Biochemist: The target is a DUF3568 family protein from Verrucomicrobiota: MKKLLLLSALGAAMALSSGCYSTQGGHDQFGVPFSTDTIESRYERPVAQVFAAAKEVLAFNGTLVSENLINNSLEAKVDNKRVWVRVDEPETGVARIHTQVRGPAGGADIKVASEIDKQIALKLSTMR

The starting design is a 63-residue minibinder: MKYDDLTPEQRKEMRKLALEYEHSKLPVKYERDGNNITGYFSREGERKFHELMMEELRKRLEQ

Modelled complex:
Amino acid sequence: MKKLLLLSALGAAMALSSGCYSTQGGHDQFGVPFSTDTIESRYERPVAQVFAAAKEVLAFNGTLVSENLINNSLEAKVDNKRVWVRVDEPETGVARIHTQVRGPAGGADIKVASEIDKQIALKLSTMR
Amino acid sequence: MKYDDLTPEQRKEMRKLALEYEHSKLPVKYERDGNNITGYFSREGERKFHELMMEELRKRLEQ
């Protein structure tokens, strides 16, 4: 009886860990919470320039779904995966980009996030 | 070669390279900050990163 109750409690705890994650666009989505899904990079560049580079990389590798110029975020689909990008300015003269990737079942994909992060860096290096 | 000059076929190889290349081998430091992985790019760091990735792509294309 104690083991059956413990197994039930463990099952309930695991079910409660399935839920939502927050996107870089500021919304909640169904998926596995608390998973590392985001790569950050900082650049000695204006926010607008980093945002433009990200937009070009996402559009070239997939399909842009939305663009939010109020919070400098982008949503795209790349290889059937959902991608969110957000650019902010943590300090004067520095832009920070957040690249977040989730698979169709809502699982984090840090490897694809790293791939896109690298492409954005490569694109930026071609810009003044 | 430069990132902007890649053909569609070369971009496919670039994407595979970007997916497979280990962070520990990059000339840019990535640090774990809580649940985040953060890279830092100076202008020179961007240039060195671009040179490394294009050279690795060139090697891959020659195989």
């Amino acid at each position: 009886m104690k083991k059956l109750l413990l197994l039930s409690a463990l099952g309930a705890a695991m079910a409660l860990s399935s839920g939502c994650y927050s996107t870089q666009g500021g919304h909640d989505q169904f998926g596995v919470p608390f998973s590392t899904d985001t790569i950050e990079s900082r650049y000695e560049r204006p926010v607008a320039q980093v945002f433009a580079a990200a937009k070009e990389v996402l559009a070239f590798n997939g399909t842009l779904v939305s663009e939010n110029l109020i919070n400098n975020s982008l949503e795209a689909k790349v290889d059937n995966k959902r991608v969110w990008v957000r650019v902010d300015e943590p300090e004067t003269g520095v832009a920070r980009i957040h690249t977040q990737v989730r698979g169709p079942a809502g699982g984090a994909d840090i490897k694809v996030a790293s791939e896109i992060d690298k492409q954005i860096a490569l694109k930026l290096s071609t810009m003044r | 070669m430069k990132y902007d000059d890649l053909t569609p076929e070369q971009r496919k190889e670039m994407r595979k390279l970007a997916l497979e290349y280990e962070h520990s081998k990059l000339p840019v430091k990535y640090e774990r900050d809580g649940n985040n992985i953060t890279g830092y790019f100076s202008r020179e760091g961007e240039r060195k990163f671009h040179e490394l990735m294009m050279e690795e792509l060139r090697k891959r294309l020659e195989q």

Where do they meet?

Structural biologist: The binder's second strand pairs with the target strand at E40 and R42. Its two helices lie against a target helix bearing E115, K118, A121 and L122, and its N-terminal loop reaches target K123 and T126. All structures and binding outcomes here are computed, not measured.

Biochemist: Does D4Y in that loop, with T38R in the second strand, strengthen the binder's hold?

Structural biologist: No, predicted binding gets far weaker. Tyrosine cannot keep D4's salt bridge to target K123, and arginine replaces a threonine that hydrogen-bonds to target E40. The variant has no reliable placement, so its contacts are unknown.

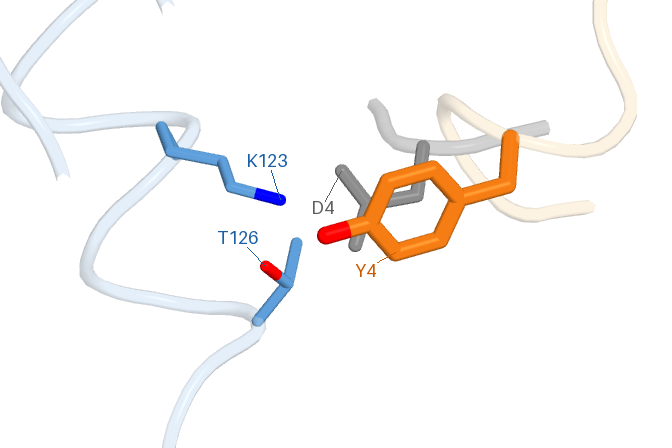
D4Y overlaid on the earlier pose near target K123 and T126, with the old side chain gray, the new one orange and target residues blue. Each close-up shows one of several predicted models, with close polar atoms joined by dashes; the text counts only contacts that most of the models share.

Biochemist: Is A18L in the first helix, with G39Y in the second strand, deleterious to binding?

Structural biologist: No, it is predicted to be advantageous, and this becomes the best design so far. L18 extends its packing to target Q119. Y39 keeps the backbone pairing and adds a ring against target I39, S41 and K118. Filling space beside these formerly small residues plausibly outweighs the hydrogen bonds lost to target N61, D117 and K118.

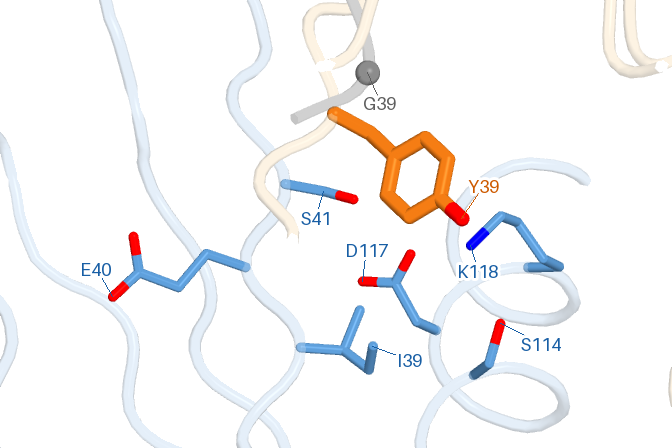
G39Y beside target I39, S41 and K118.

Biochemist: Is D4E, with G45A in the second helix, likely to strengthen binding?

Structural biologist: Yes, the prediction improves, and both carry forward. E4 still touches target T126 but loses the hydrogen bond there and the salt bridge to target K123. Position 45 makes no lasting contact either way. Alanine may steady the helix, but the contacts don't explain the gain.

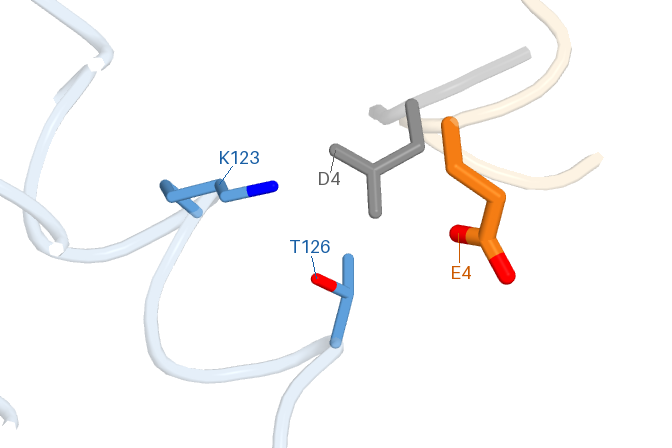
D4E near target K123 and T126.

Biochemist: Does reverting with E4D, plus F41Y in the second strand, tighten the hold?

Structural biologist: No, modelled binding stays roughly where it was, so neither is kept. D4 regains its salt bridge to target K123 and hydrogen bond to target T126. Y41 lies against target S41, Y43 and A121 just as phenylalanine does, suggesting either ring fits.

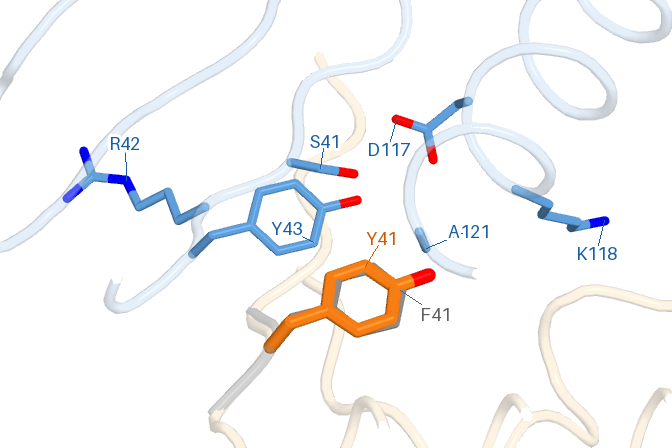
F41Y beside target S41, Y43 and A121.

Biochemist: Is R15K in the first helix deleterious alongside I37N, T38L and Y39E in the strand?

Structural biologist: Yes, severely so in the prediction. K15 lacks arginine's salt bridges to target D79 and E115. N37 loses backbone pairing with target E40, and L38 loses a hydrogen bond to it. Positions 37 and 39 both leave target I39, while E39 brings negative charge near target D117. Any of these could contribute.

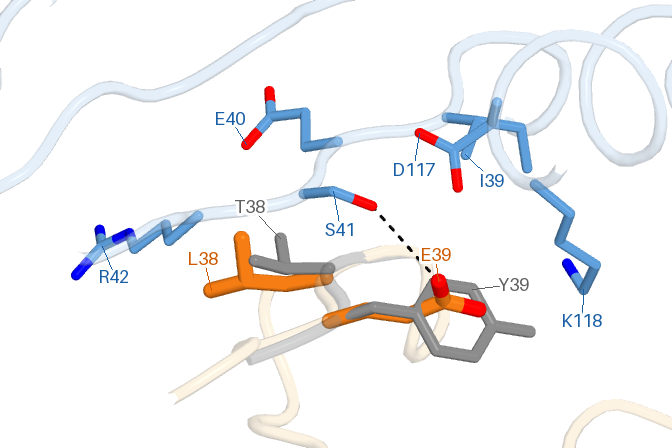
Y39E and T38L near target I39, E40, R42 and D117.

Biochemist: Are R11K and R15N in the first helix, F41L, and E46K in the second helix likely to help?

Structural biologist: No, they are expected to weaken binding greatly, and no dependable pose emerges. The replaced side chains touch target F60, bridge to target D79, E115 and R45, and lie against target Y43. K46 might also repel target R45.

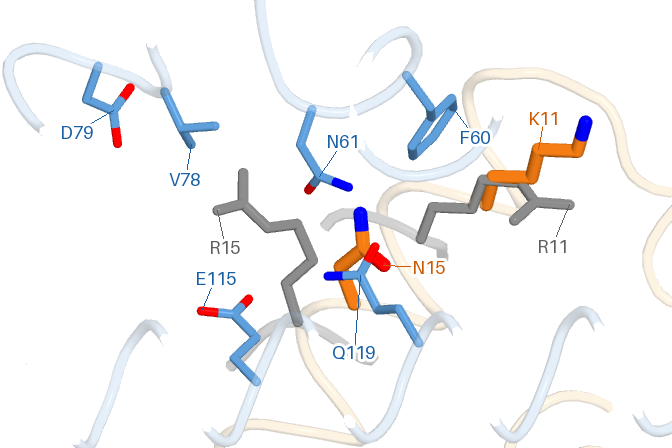
R15N and R11K near target F60, D79 and E115.

Biochemist: Does T38Y with E46H strengthen the hold?

Structural biologist: No, computed binding gets much weaker. Y38 loses the hydrogen bond to target E40. H46 reaches target L124 and hydrogen-bonds to the target's A121 backbone, but gives up the salt bridge to target R45. The added contacts apparently cannot replace those polar pairings.

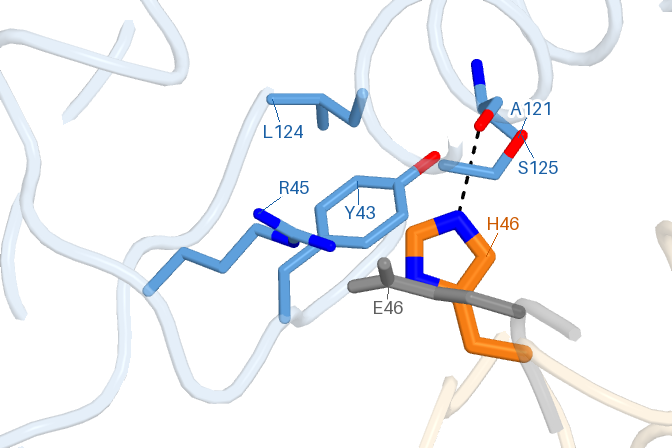
E46H among target R45, A121 and L124.

Biochemist: Are R11E and L19S, both in the first helix, deleterious?

Structural biologist: Yes, the predicted loss is large. E11 leaves target F60. S19 hydrogen-bonds to target E115 but lacks leucine's packing against target K111 and V112. Binder R15 also loses its salt bridges, so its neighbors may help position it.

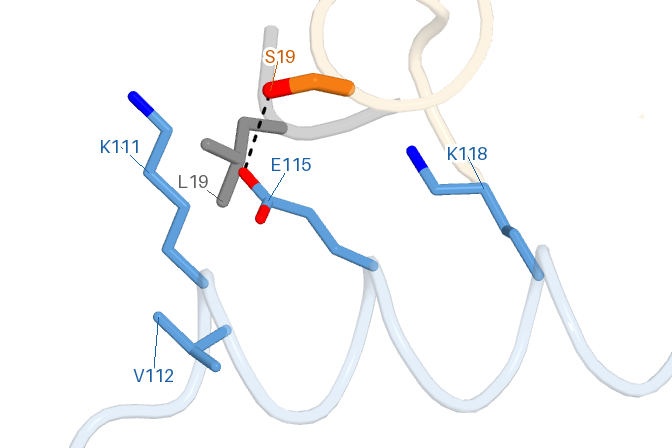
L19S near target K111, V112 and E115.

Biochemist: Is R15M with T38L likely to strengthen binding?

Structural biologist: No, predicted binding falls sharply. Methionine settles against target F60 and Q119 instead of pairing with target D79 and E115, and L38 cannot hydrogen-bond to target E40 through its side chain. Both substitutions deprive target acids of partners, a plausible cost.

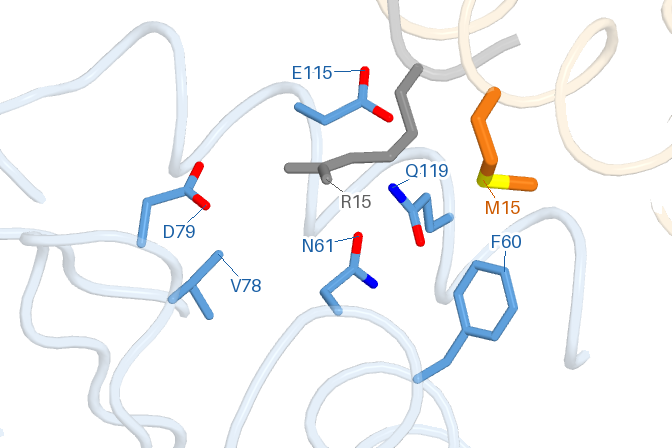
R15M near target F60, D79, E115 and Q119.

Biochemist: Does R15L, with F49L in the second helix, improve the grip?

Structural biologist: No, modelled binding gets weaker. L15 likewise trades salt bridges for contact with target F60 and Q119. F49 spans target K118, A121 and L122, whereas the smaller leucine reaches only the alanine. This step cannot separate the two effects.

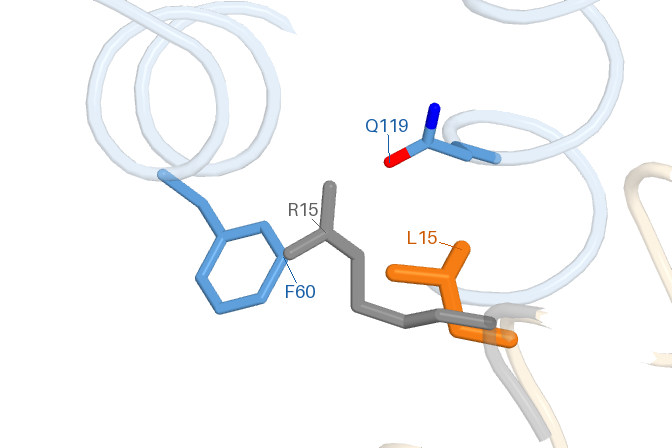
R15L near target F60 and Q119, with the old binder overlaid on the new pose.

Biochemist: Is F49D with neighboring H50L deleterious?

Structural biologist: Yes, strongly, by prediction, and the binder cannot be placed with confidence. Both original rings rest on target L122, and H50 hydrogen-bonds to target S125. Burying aspartate against that largely nonpolar patch would probably be costly.

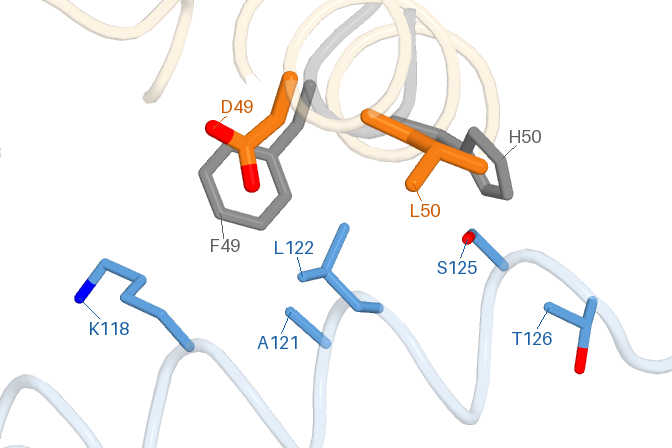
H50L and F49D overlaid on the earlier pose near target A121, L122 and S125.

Biochemist: Are E4F, Y39E, Y40A and, in the second helix, R43Y likely to strengthen binding?

Structural biologist: No, they are predicted to weaken it greatly. F4 finds target F60 and K123. E39 bridges to target K118 but sits near the target's acidic D117 and loses the ring's packing. A40 only grazes target R42, and Y43 leaves target R45. Thinner packing along the strand may be responsible.

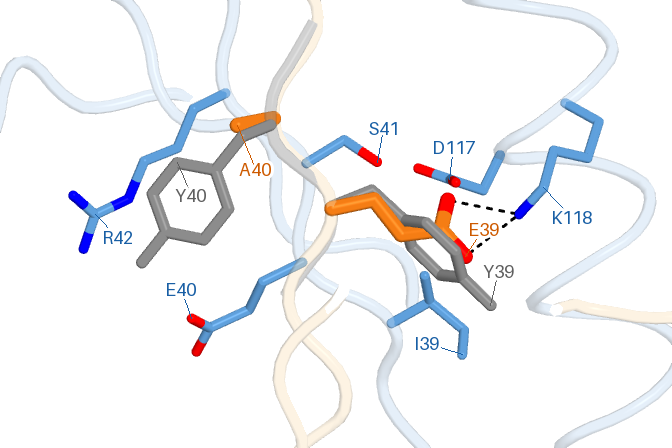
Y39E and Y40A near target R42, D117 and K118.

Biochemist: Does L26Q, in the loop after the first helix, strengthen the hold together with E46L?

Structural biologist: No, computed binding weakens. Q26 scarcely reaches target K118, which leucine lies against, and binder H23 loses its contacts. L46 adds packing with target A121 and L124 but forfeits the salt bridge to target R45, again suggesting that the charge matters.

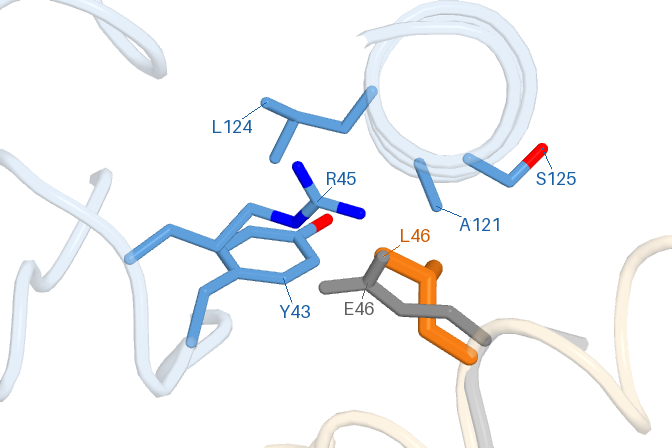
E46L among target R45, A121 and L124.

Biochemist: Is I37E with F41Y deleterious?

Structural biologist: Yes, predicted binding is weaker. Both positions keep their contacts, which therefore offer no explanation. Since F41Y appears in an earlier neutral step, I suspect glutamate is a poor partner for the target's nonpolar I39.

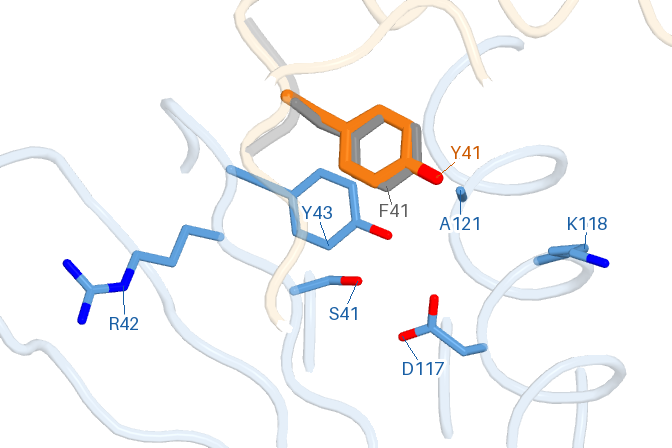
F41Y near target S41, R42, Y43 and A121.

Biochemist: Is Y3E in the N-terminal loop, with L19G, Y40H and R43I, likely to help?

Structural biologist: No, much weaker binding is expected. E3 loses tyrosine's packing with target L122 and T126, G19 leaves target K111 and V112, and binder R15's salt bridges disappear. H40 gains a hydrogen bond to target E44 and I43 removes a like charge beside target R45, apparently without compensating.

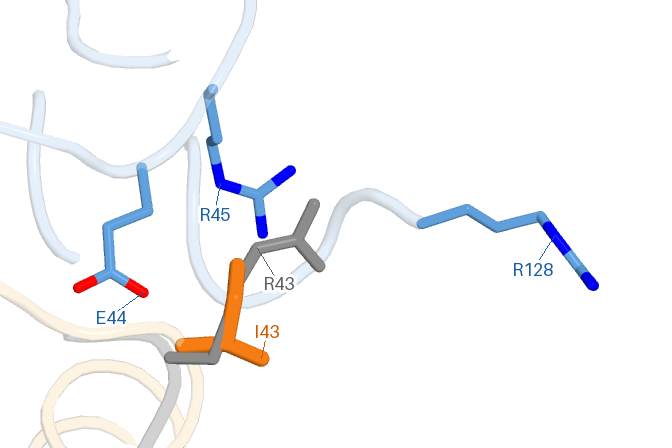
R43I near target E44, R45 and R128.

Biochemist: Does R15D with F41D strengthen the hold?

Structural biologist: No, predicted binding is far weaker, with no trustworthy pose. In the old arrangement, D15 would face the target's acidic D79 and E115, and D41 would put charge where a ring meets target Y43 and A121. Both look unfavorable.

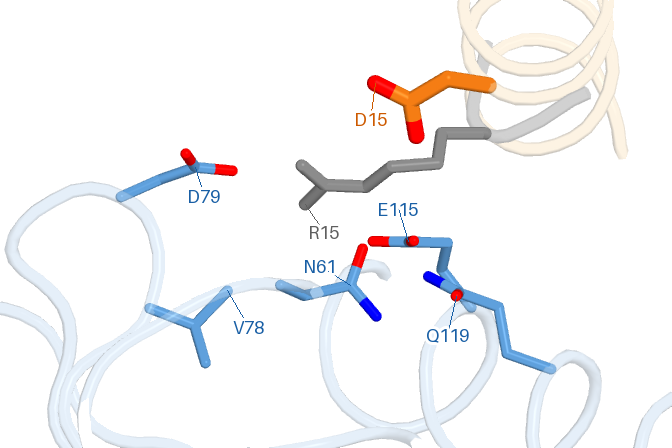
R15D overlaid on the earlier pose near target D79 and E115.

Biochemist: Is combining E4D, L19I, F41Y and the loop substitution H23D deleterious?

Structural biologist: No, it is modelled as advantageous, and all four enter the best design so far. D23 trades histidine's hydrogen bond to target S114 for a salt bridge to target K118. I19 touches only target E115, D4 bridges to target K123 again, and Y41 keeps the ring contacts. E4D with F41Y is neutral by itself, which points to H23D, L19I or both in this combination.

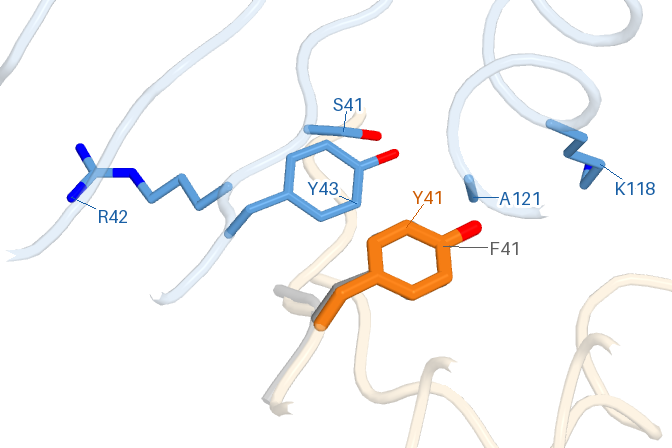
F41Y beside target Y43, K118 and A121.

Biochemist: Are Q10E and K12E in the first helix likely to strengthen binding?

Structural biologist: No, they are predicted to be neutral and are not kept. Neither position makes steady target contact before or after, which probably explains the tolerance.

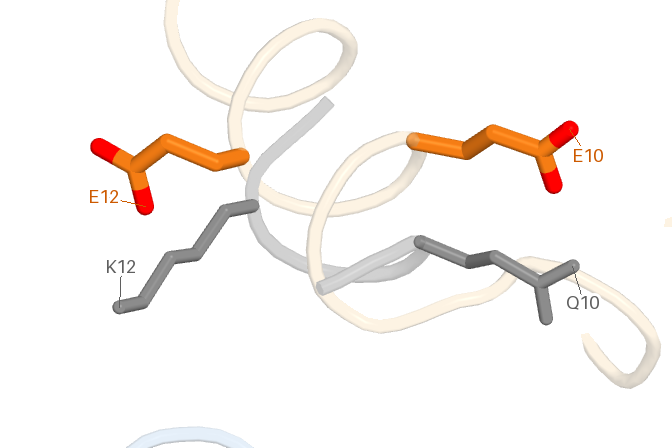
Q10E and K12E, with no target residue close enough to draw.

Biochemist: Does I37R with Y41T tighten the hold?

Structural biologist: No, computed binding gets far weaker. Backbone pairing survives, but R37 loses target I39, and T41 keeps target Y43 while losing target S41 and A121. The paired strand seems to need side-chain packing as well.

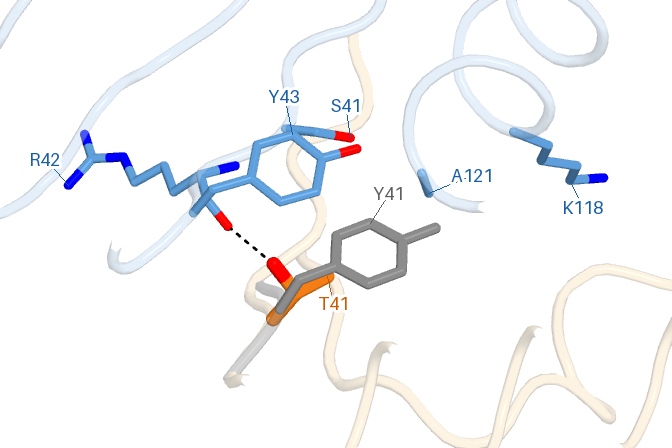
Y41T near target S41, Y43 and A121.

Biochemist: Which design is best overall?

Structural biologist: The one carrying A18L, L19I, H23D, G39Y, F41Y and G45A, predicted to bind far better than the start, with a confidently modelled interface: MKYDDLTPEQRKEMRKLLIEYEDSKLPVKYERDGNNITYYYSREAERKFHELMMEELRKRLEQ

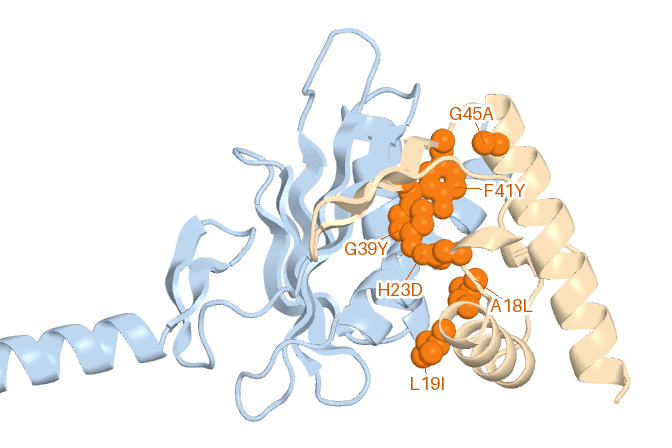
The final complex, with the target pale blue, the binder pale orange and side chains that differ from the start as orange spheres.

Biochemist: So what does this target want from a binder?

Structural biologist: The predictions favor a strand paired with target E40 and R42, carrying nonpolar I37, threonine at 38, tyrosine at 39 and an aromatic ring at 41. Against the target helix, they favor bulky packing from binder Y3, L18, F49 and H50, with leucine or isoleucine at 19. Around that core they favor complementary charges: R15 for target D79 and E115, E46 for target R45, and probably D23 for target K118. Either acid serves at binder position 4.

They disfavor shrinking the rings, placing charges at binder positions 37, 39, 41 or 49, and trading the salt bridges of R15 or E46 for extra packing. Because every step combines substitutions, each preference at a single position remains an inference.